# Designing a nanobody against a glyoxalase-family protein

The target is a glyoxalase/bleomycin resistance protein/dioxygenase from Acidobacteriaceae. The site spans several strands and their neighbouring loops, mixing hydrophobic and polar side chains.

Target sequence: MQLPFVHVELNTKDLEKTKAFYGELCGWEFNDATTEMGPYTTFLQGTLPSGGITTILDAPSPWLPYIGVEDIQAATDKAASLGANVFLRGHEVANVGWLSLLFDPNGTMVGLFQPVKM

Starting nanobody: QVQLQESGGGLVQAGGSLRLSCTASGRPDGIKYMGWFRQAPGKDREFVAAISDDGDSTDNAGSVKGRFTISRDNAKNTVYLQMNSLKPEDTAVYYCAALGVYTTDGFSIKLYWGQGTQVTVSS

Here is the predicted structure of the unmutated complex.
């Protein structure tokens, strides 16, 4: 069974230039929020995959995809057995789901996400 | 805004030990995970170790397994990397990292980096 991407995050140094570029290129509409950790902007809300934009210094990847899984603990264990390094394991986000952050065997960052059942 | 300050780097002979510290300030509610990365000259930054906010879960890169131990003191907002049995190939700038998970939408993450501390292991 092929597992889908369910979310992507874009890490940018310049939020307004990014919104302008992708707004014109893709027709994306943006929803801005301010969090304790800084601004966060969403796009493609209600689609699969959905998207977010953050600002991060020295991000290991400009894009961070999240792969949808049915069992976050089992999927994270499998990734580790295949040579991934686990930075964050099965962190629960209330009313949203569970996520893991990994570095694959080549050092590429990737997320796993198990949504709450609706 | 989150600020990370590393300390404890230096010059050490092969087989020796060092303990790195990283103190976080300005921690918003979303900062839950901390870790260490390193970057040798001419190489990509690589994962070394990570620890959960309660200290119950740790992970280490295979190249340092059994030699490096990550720990934390939440009262001081500090994580430590105990580096034993050091080898010349451990020579690198070591960076502290903190991972925030935002509660808005539940999907956002932000990775913060310190300025780095040099570790040099002589043969």
């Amino acid at each position: 069974m092929q597992l889908p991407f369910v979310h992507v995050e874009l890490n940018t140094k310049d939020l307004e230039k990014t919104k302008a570029f992708y707004g014109e290129l893709c027709g994306w509409e943006f929803n801005d929020a301010t969090t304790e950790m800084g601004p966060y902007t969403t796009f493609l809300q209600g689609t699969l995959p959905s998207g977010g934009i953050t600002t991060i210094l020295d991000a290991p990847s400009p894009w961070l995809p999240y792969i949808g899984v049915e069992d976050i603990q089992a999927a994270t264990d499998k990734a580790a057995s295949l040579g991934a390094n686990v930075f964050l394991r099965g962190h629960e986000v209330a009313n949203v789901g569970w996520l893991s952050l990994l570095f694959d065997p080549n050092g590429t960052m990737v997320g796993l996400f198990q949504p709450v059942k609706m | 805004q989150v600020q990370l300050q590393e300390s404890g780097g230096g010059l050490v002979q092969a087989g020796g030990s060092l303990r790195l510290s990283c103190t976080a300030s300005g921690r918003p509610d979303g900062i839950k995970y901390m870790g260490w990365f390193r970057q040798a000259p001419g190489k990509d930054r690589e994962f070394v170790a990570a620890i959960s906010d309660d200290g119950d879960s740790t992970d280490n890169a295979g190249s340092v397994k059994g030699r490096f131990t990550i720990s934390r003191d939440n009262a001081k907002n500090t994580v430590y990397l105990q580096m034993n049995s050091l080898k010349p190939e451990d020579t690198a700038v070591y960076y502290c990292a903190a991972l925030g998970v935002y509660t808005t939408d539940g999907f956002s993450i932000k990775l913060y980096w310190g300025q780095g501390t040099q570790v040099t292991v002589s043969s």

All structures and binding outcomes here are computed predictions rather than laboratory measurements. Numbering is sequential along each chain, not by an antibody scheme, and residues belong to the nanobody unless marked as the target's. Each variant is compared with the reference, the best design so far, beginning with the starting nanobody.

## L99→H + Y112→L

Problem: What happens when the third binding loop, CDR3, takes L99→H + Y112→L?

Solution: The variant underperforms in silico and is dropped. In the reference, L99 rests against target F87, L88 and L101, while Y112 touches target M37 and hydrogen-bonds to its backbone. The variant cannot be placed reliably, so its contacts are unknown. A polar histidine in a greasy patch or the missing tyrosine hydroxyl could be responsible.

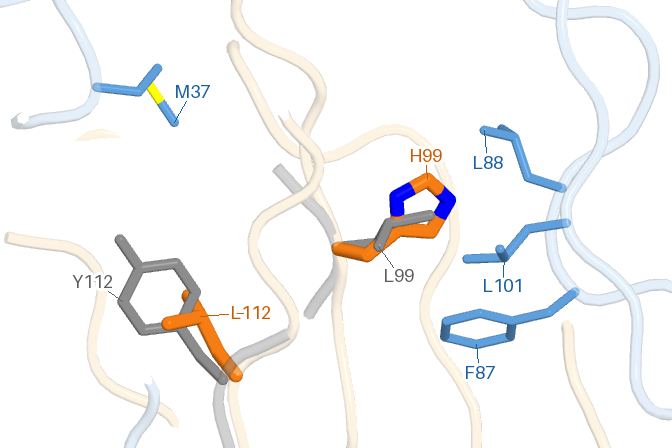
L99→H + Y112→L, with old side chains in gray, new ones in orange, and target M37, F87, L88 and L101 in blue. In every panel, a dashed line is a polar contact in that particular model; the text goes by what most predictions agree on, which may be fewer bonds.

## P28→L + Y33→F + L111→N

Problem: How does P28→L + Y33→F + L111→N, spanning CDR1 and CDR3, fare?

Solution: It underperforms badly in silico, so the reference stays. P28 has no stable partner, but Y33 lies against target L88 and H91, and L111 against target I56, P60 and F87. No dependable binding geometry emerges for the variant. Asparagine seems poorly suited to leucine's nonpolar surroundings, though its effect is not isolated.

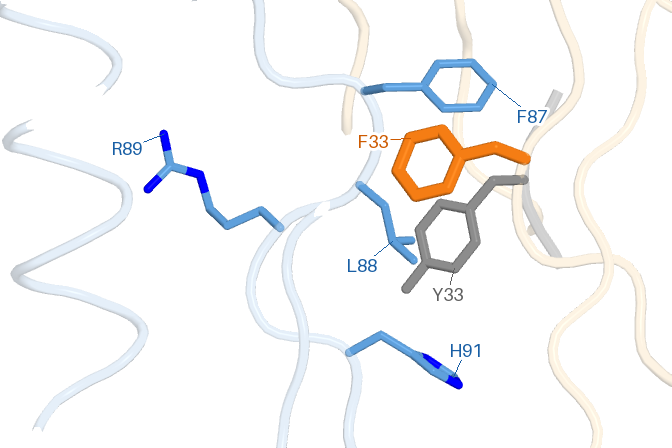
Y33→F beside target F87, L88, R89 and H91.

## G30→A + S108→R

Problem: What follows from G30→A + S108→R, in CDR1 and CDR3?

Solution: This variant outperforms in silico and becomes the reference. G30 only grazes target M37, and alanine finds no lasting contact. R108 keeps serine's contact with target Y40 and adds a hydrogen bond to target T54. Arginine's reach may outweigh the losses elsewhere, including I109's backbone bond to target E9, but alanine could also help by restricting its loop.

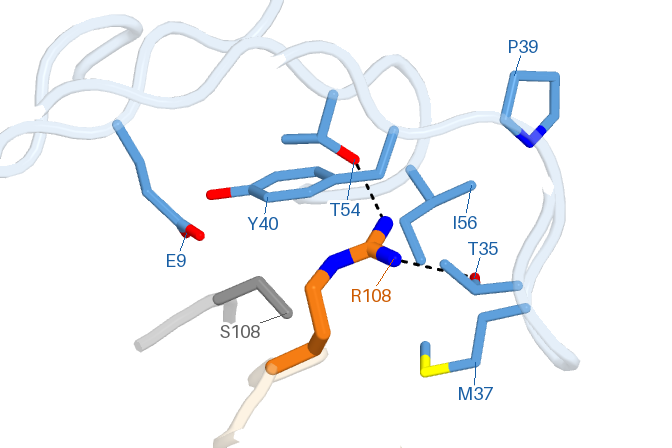
S108→R with target T35, M37, Y40 and T54.

## K110→Y

Problem: Does CDR3 gain or lose from K110→Y?

Solution: The substitution underperforms in silico, and lysine stays. Both side chains lie against target M37, and tyrosine adds a hydrogen bond to target T35. Elsewhere, R27 gains a salt bridge to target E36. These apparent gains leave the result unexplained: more contacts need not mean stronger predicted binding.

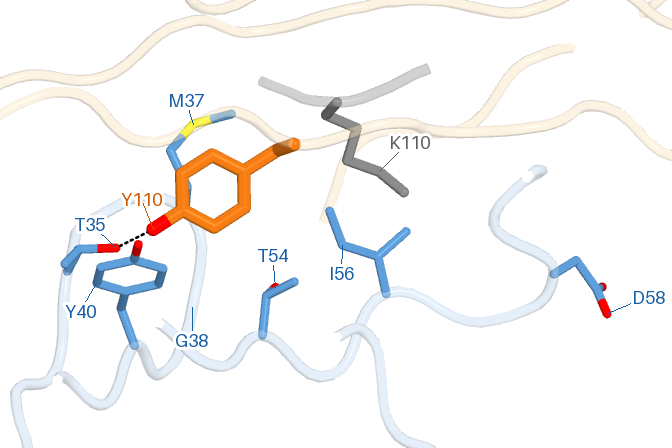
K110→Y near target T35, M37, I56 and D58.

## Y102→R + F107→L

Problem: What if Y102→R + F107→L replaces two aromatic rings in CDR3?

Solution: The variant underperforms by a wide margin in silico and is discarded. In the reference, Y102 meets target M37, and F107 nestles among target Y66, L99 and F113. The variant's placement is too uncertain to read. Putting a charge beside methionine, or a smaller side chain in the aromatic patch, could each be costly.

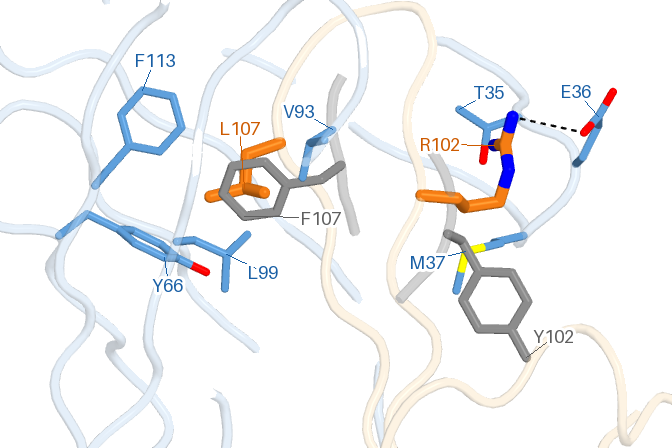
Y102→R + F107→L with target M37, Y66, L99 and F113.

## V101→I + I109→L + L111→W

Problem: How do the hydrophobic CDR3 exchanges V101→I + I109→L + L111→W turn out?

Solution: Together they outperform in silico, and all are carried forward. I101 retains valine's contacts with target L88 and H91. L109 keeps target L101 but gives up target L57 and L64. W111 holds leucine's partners, target A59, F87 and M109, and also reaches target P60, while Y33 gains a hydrogen bond to target H91. The broad indole plausibly fills this nonpolar space better, although this variant alone cannot assign credit.

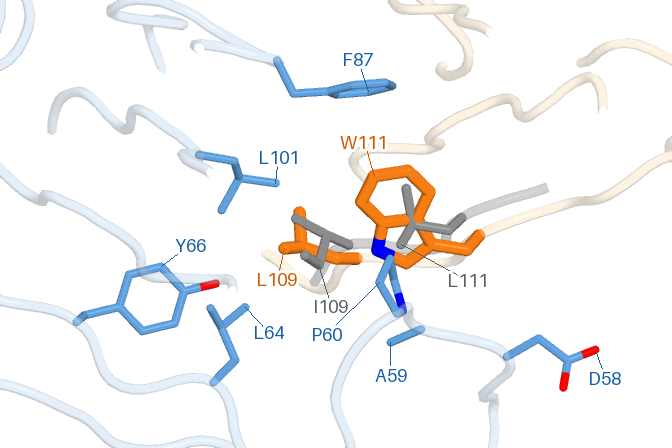
I109→L + L111→W among target A59, P60, L64, F87 and L101.

## Y102→P + T104→D

Problem: What does Y102→P + T104→D do in CDR3?

Solution: It underperforms heavily in silico, leaving the reference unchanged. Proline still touches target M37, as tyrosine does. However, T104's hydrogen bond to target E36 gives way to an aspartate close to that same negative charge, and Y33 loses its hold on target H91. Repulsion is a likely contributor, though proline may also reshape the loop.

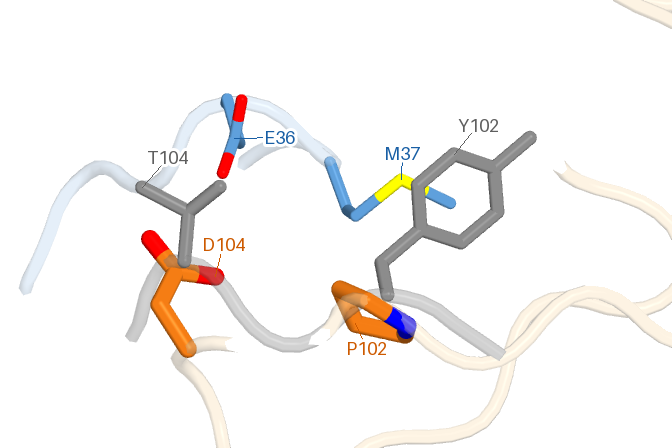
Y102→P + T104→D beside target E36 and M37.

## P28→T + Y102→P + T103→S

Problem: Where does P28→T + Y102→P + T103→S, in CDR1 and CDR3, leave the design?

Solution: The combination underperforms in silico and is set aside. Position 28 has no persistent contact either way, and position 102 stays against target M37. T103's packing against target V93 is replaced by a bond between the backbones of S103 and target A94. Y33 parts from target H91, and F107 from target V93. The lost packing may matter, but no single substitution can be blamed.

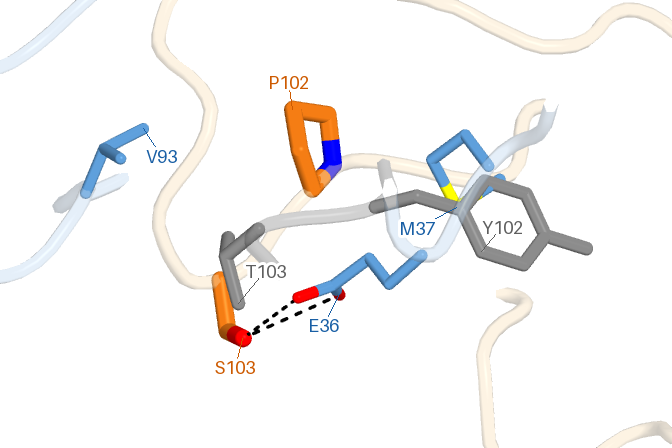
Y102→P + T103→S with target E36, M37 and V93.

## G100→H

Problem: What comes of adding a CDR3 side chain through G100→H?

Solution: In silico, the variant outperforms the reference and replaces it. Neither glycine nor histidine steadily touches the target. Elsewhere, I101 gains target L99 and T104 gains target T35, while Y33 loses target F87 and R108 loses target M37. The benefit may be indirect, since replacing glycine narrows the shapes a loop can adopt.

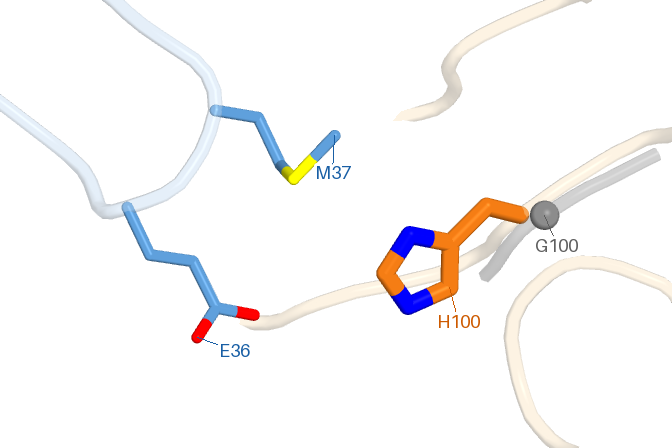
G100→H near target E36 and M37.

## T104→I + F107→L

Problem: How does CDR3 respond to T104→I + F107→L?

Solution: The pair underperforms in silico and is not kept. Isoleucine preserves threonine's contact with target T35. Leucine at 107 still meets target Y66 and L99 but no longer reaches target V93 and F113. This suggests that the patch favors phenylalanine's larger, flat ring, though I104 may share the cost.

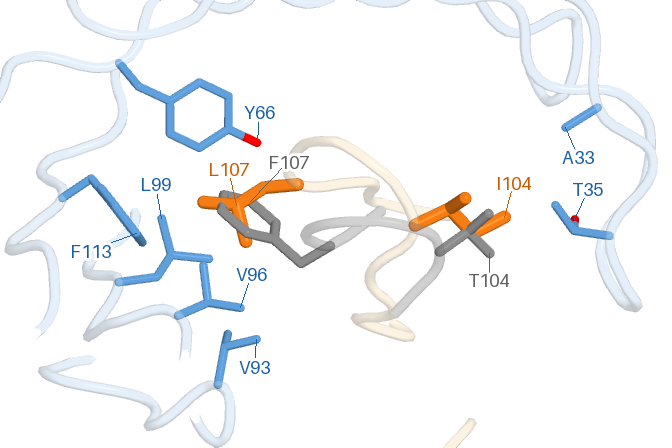
T104→I + F107→L with target T35, Y66, V93, L99 and F113.

## G106→T + F107→D

Problem: What is the effect of the adjacent CDR3 substitutions G106→T + F107→D?

Solution: They underperform severely in silico, and the reference stands. G106 merely brushes target V93 and V96, whereas threonine leans on target Y40. Aspartate at 107 keeps only target V93, abandoning target Y66, L99 and F113. A carboxylate is expensive to remove from water and is probably a poor replacement for the ring. Losing glycine's flexibility may add to the penalty.

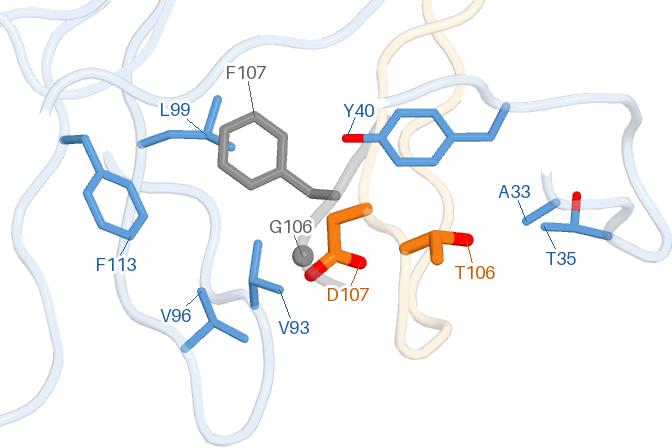
G106→T + F107→D among target Y40, V93, V96, L99 and F113.

## W111→L

Problem: What happens when W111→L restores the starting residue at this CDR3 position?

Solution: The reversal underperforms sharply in silico, so tryptophan remains. Leucine holds target P60 and F87 but loses target A59 and M109, and framework W113 slips off target P60. Because this substitution comes alone, it shows that W111 matters to predicted binding, probably because its large ring spans both loop and strand residues of the target.

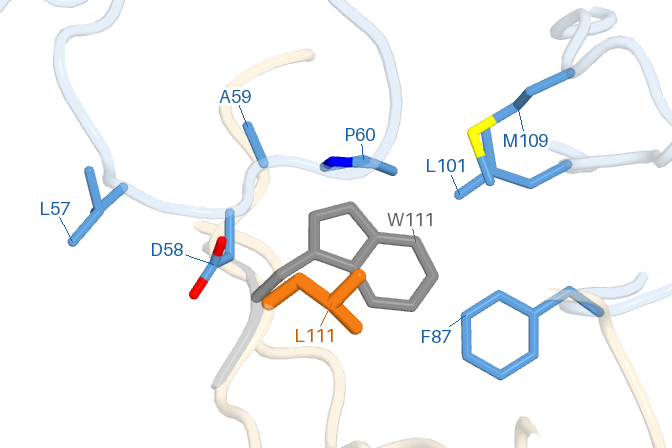
W111→L against target A59, P60, F87 and M109.

## S57→G + Y102→P

Problem: How does S57→G + Y102→P, in CDR2 and CDR3, compare?

Solution: It outperforms in silico and is adopted as the reference. Neither residue at 57 has a regular target partner, and proline maintains the contact with target M37. F107 leaves target V93 but gains target H7 and E9, plus a hydrogen bond from its backbone to target Y66. Proline may set a useful loop shape, although G57 could contribute. The earlier setbacks with Y102→P may therefore reflect its companion substitutions or the absence of H100.

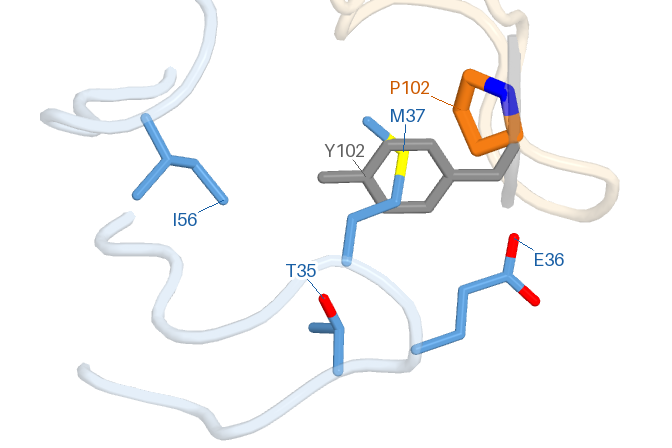
Y102→P with target T35, E36, M37 and I56.

## D59→K + L99→S + T104→I

Problem: What results from D59→K + L99→S + T104→I, across CDR2 and CDR3?

Solution: The variant greatly underperforms in silico and is rejected. In the reference, D59 hydrogen-bonds to target N85 and the backbone of target V86, L99 sits against target F87, and T104 only skims target V93 and V96. The variant yields no trustworthy arrangement. Reversing the charge at 59 could disrupt those bonds, and serine could leave a hydrophobic gap.

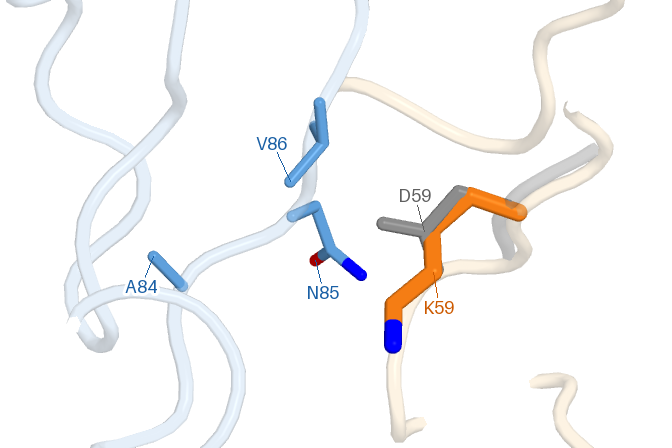
D59→K, with the variant overlaid on the reference's pose, near target A84, N85 and V86.

## T103→S

Problem: What does removing a CDR3 methyl group through T103→S do?

Solution: Serine underperforms in silico, so threonine is retained. T103 hydrogen-bonds to target E36 through both backbone and side chain, whereas S103 makes only glancing contact with target V93. The bonds from K110 and W111 to the backbone of target I56 and L57 also disappear. Since serine keeps the hydroxyl, threonine's branching may be what holds the loop in position.

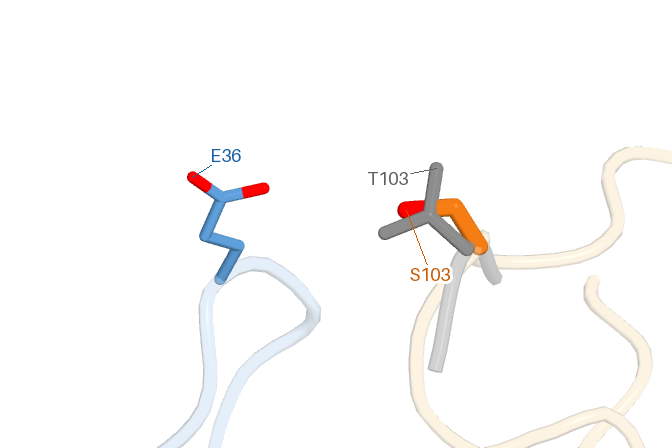
T103→S beside target E36.

## Y33→F + R108→L

Problem: How does the design fare with Y33→F + R108→L, in CDR1 and CDR3?

Solution: In silico it underperforms by a long way, and neither substitution is kept. Phenylalanine lies against target F87 and L88 but lacks the hydroxyl that bonds to target H91. Leucine contacts target T35, M37, Y40 and T54, yet loses target L57 and arginine's hydrogen bond to target T35. Nonpolar packing apparently cannot replace these polar interactions, though their separate costs are unknown.

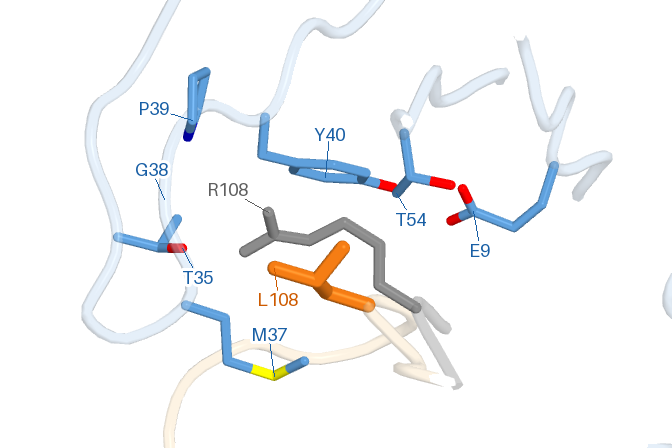
R108→L among target T35, M37, Y40 and T54.

## M34→V + K110→Y

Problem: What does M34→V + K110→Y bring to CDR1 and CDR3?

Solution: This pairing underperforms in silico, so the reference holds. Either residue at 34 scarcely reaches target F87. Tyrosine keeps lysine's contacts with target M37 and I56, but loses target L57 and the hydrogen bond to the backbone of target I56. W111's backbone bond to target L57 goes too, suggesting that slender, flexible lysine fits this loop better.

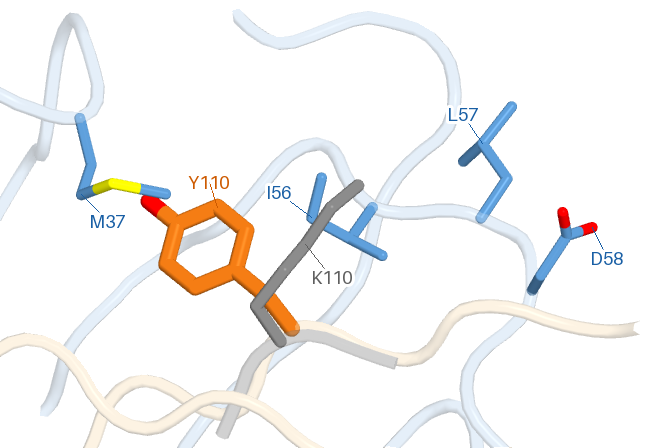
K110→Y with target M37, I56, L57 and D58.

## D54→K + K110→Y

Problem: What about D54→K + K110→Y, in CDR2 and CDR3?

Solution: The variant underperforms in silico and is not carried forward. Position 54 makes no sustained contact with either charge. Tyrosine hydrogen-bonds to the backbone of target M37 instead of target I56, and W111 again loses its bond to target L57. As K110→Y also underperforms alone in an earlier reference, it is the likelier cause.

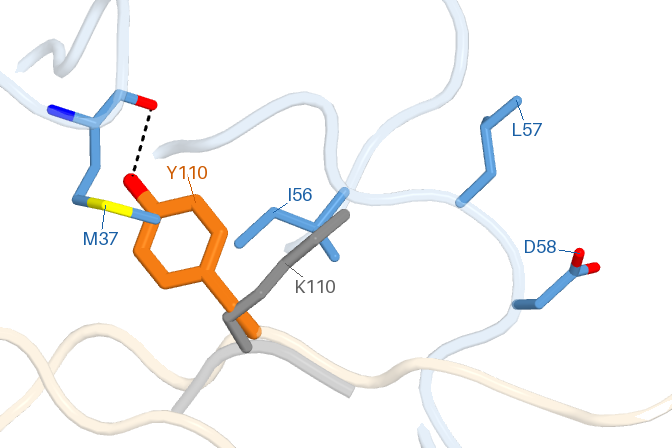
K110→Y beside target M37, I56, L57 and D58.

## The resulting design

The best design carries G30→A + S57→G + G100→H + V101→I + Y102→P + S108→R + I109→L + L111→W. It far outperforms the starting nanobody in silico, and its interface is predicted with confidence.

Final sequence: QVQLQESGGGLVQAGGSLRLSCTASGRPDAIKYMGWFRQAPGKDREFVAAISDDGDGTDNAGSVKGRFTISRDNAKNTVYLQMNSLKPEDTAVYYCAALHIPTTDGFRLKWYWGQGTQVTVSS

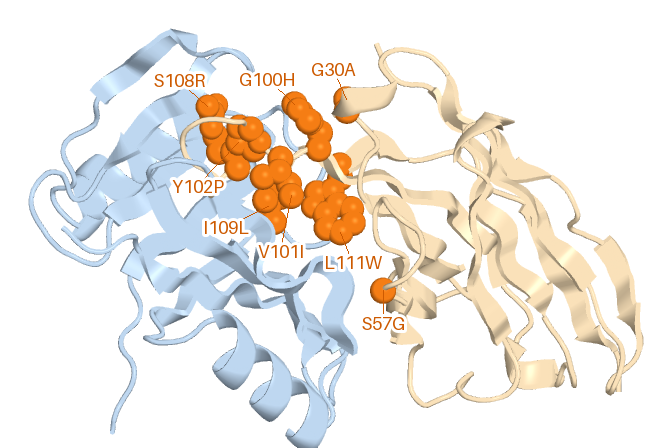
The whole final complex, with the target in pale blue, the nanobody in pale orange and side chains that differ from the start as orange spheres.

## What this target wants from a binder

The predictions favor large aromatic side chains at two CDR3 positions: F107 against target H7, E9, Y66 and F113, and W111 across target D58, A59, P60, F87 and L101. The evidence is most direct for W111. Nonpolar L99, I101 and L109, with framework F37 and F47, cover more of the target's strands.

Around this core, the models favor side chains that both pack and hydrogen-bond: Y33 with target H91, D59 with target N85, R108 with target T35, and K110 with target I56. Threonine at 103 bonds to target E36. H100, and perhaps P102, appear to help through loop shape.

The predictions argue against leucine at 111, tyrosine at 110 and serine at 103. Less directly, combined substitutions warn against smaller or charged residues at 107, polar ones at 99 or 111, an acid at 104 beside target E36, charge reversal at 59, and stripping the polar groups from 33 and 108 together.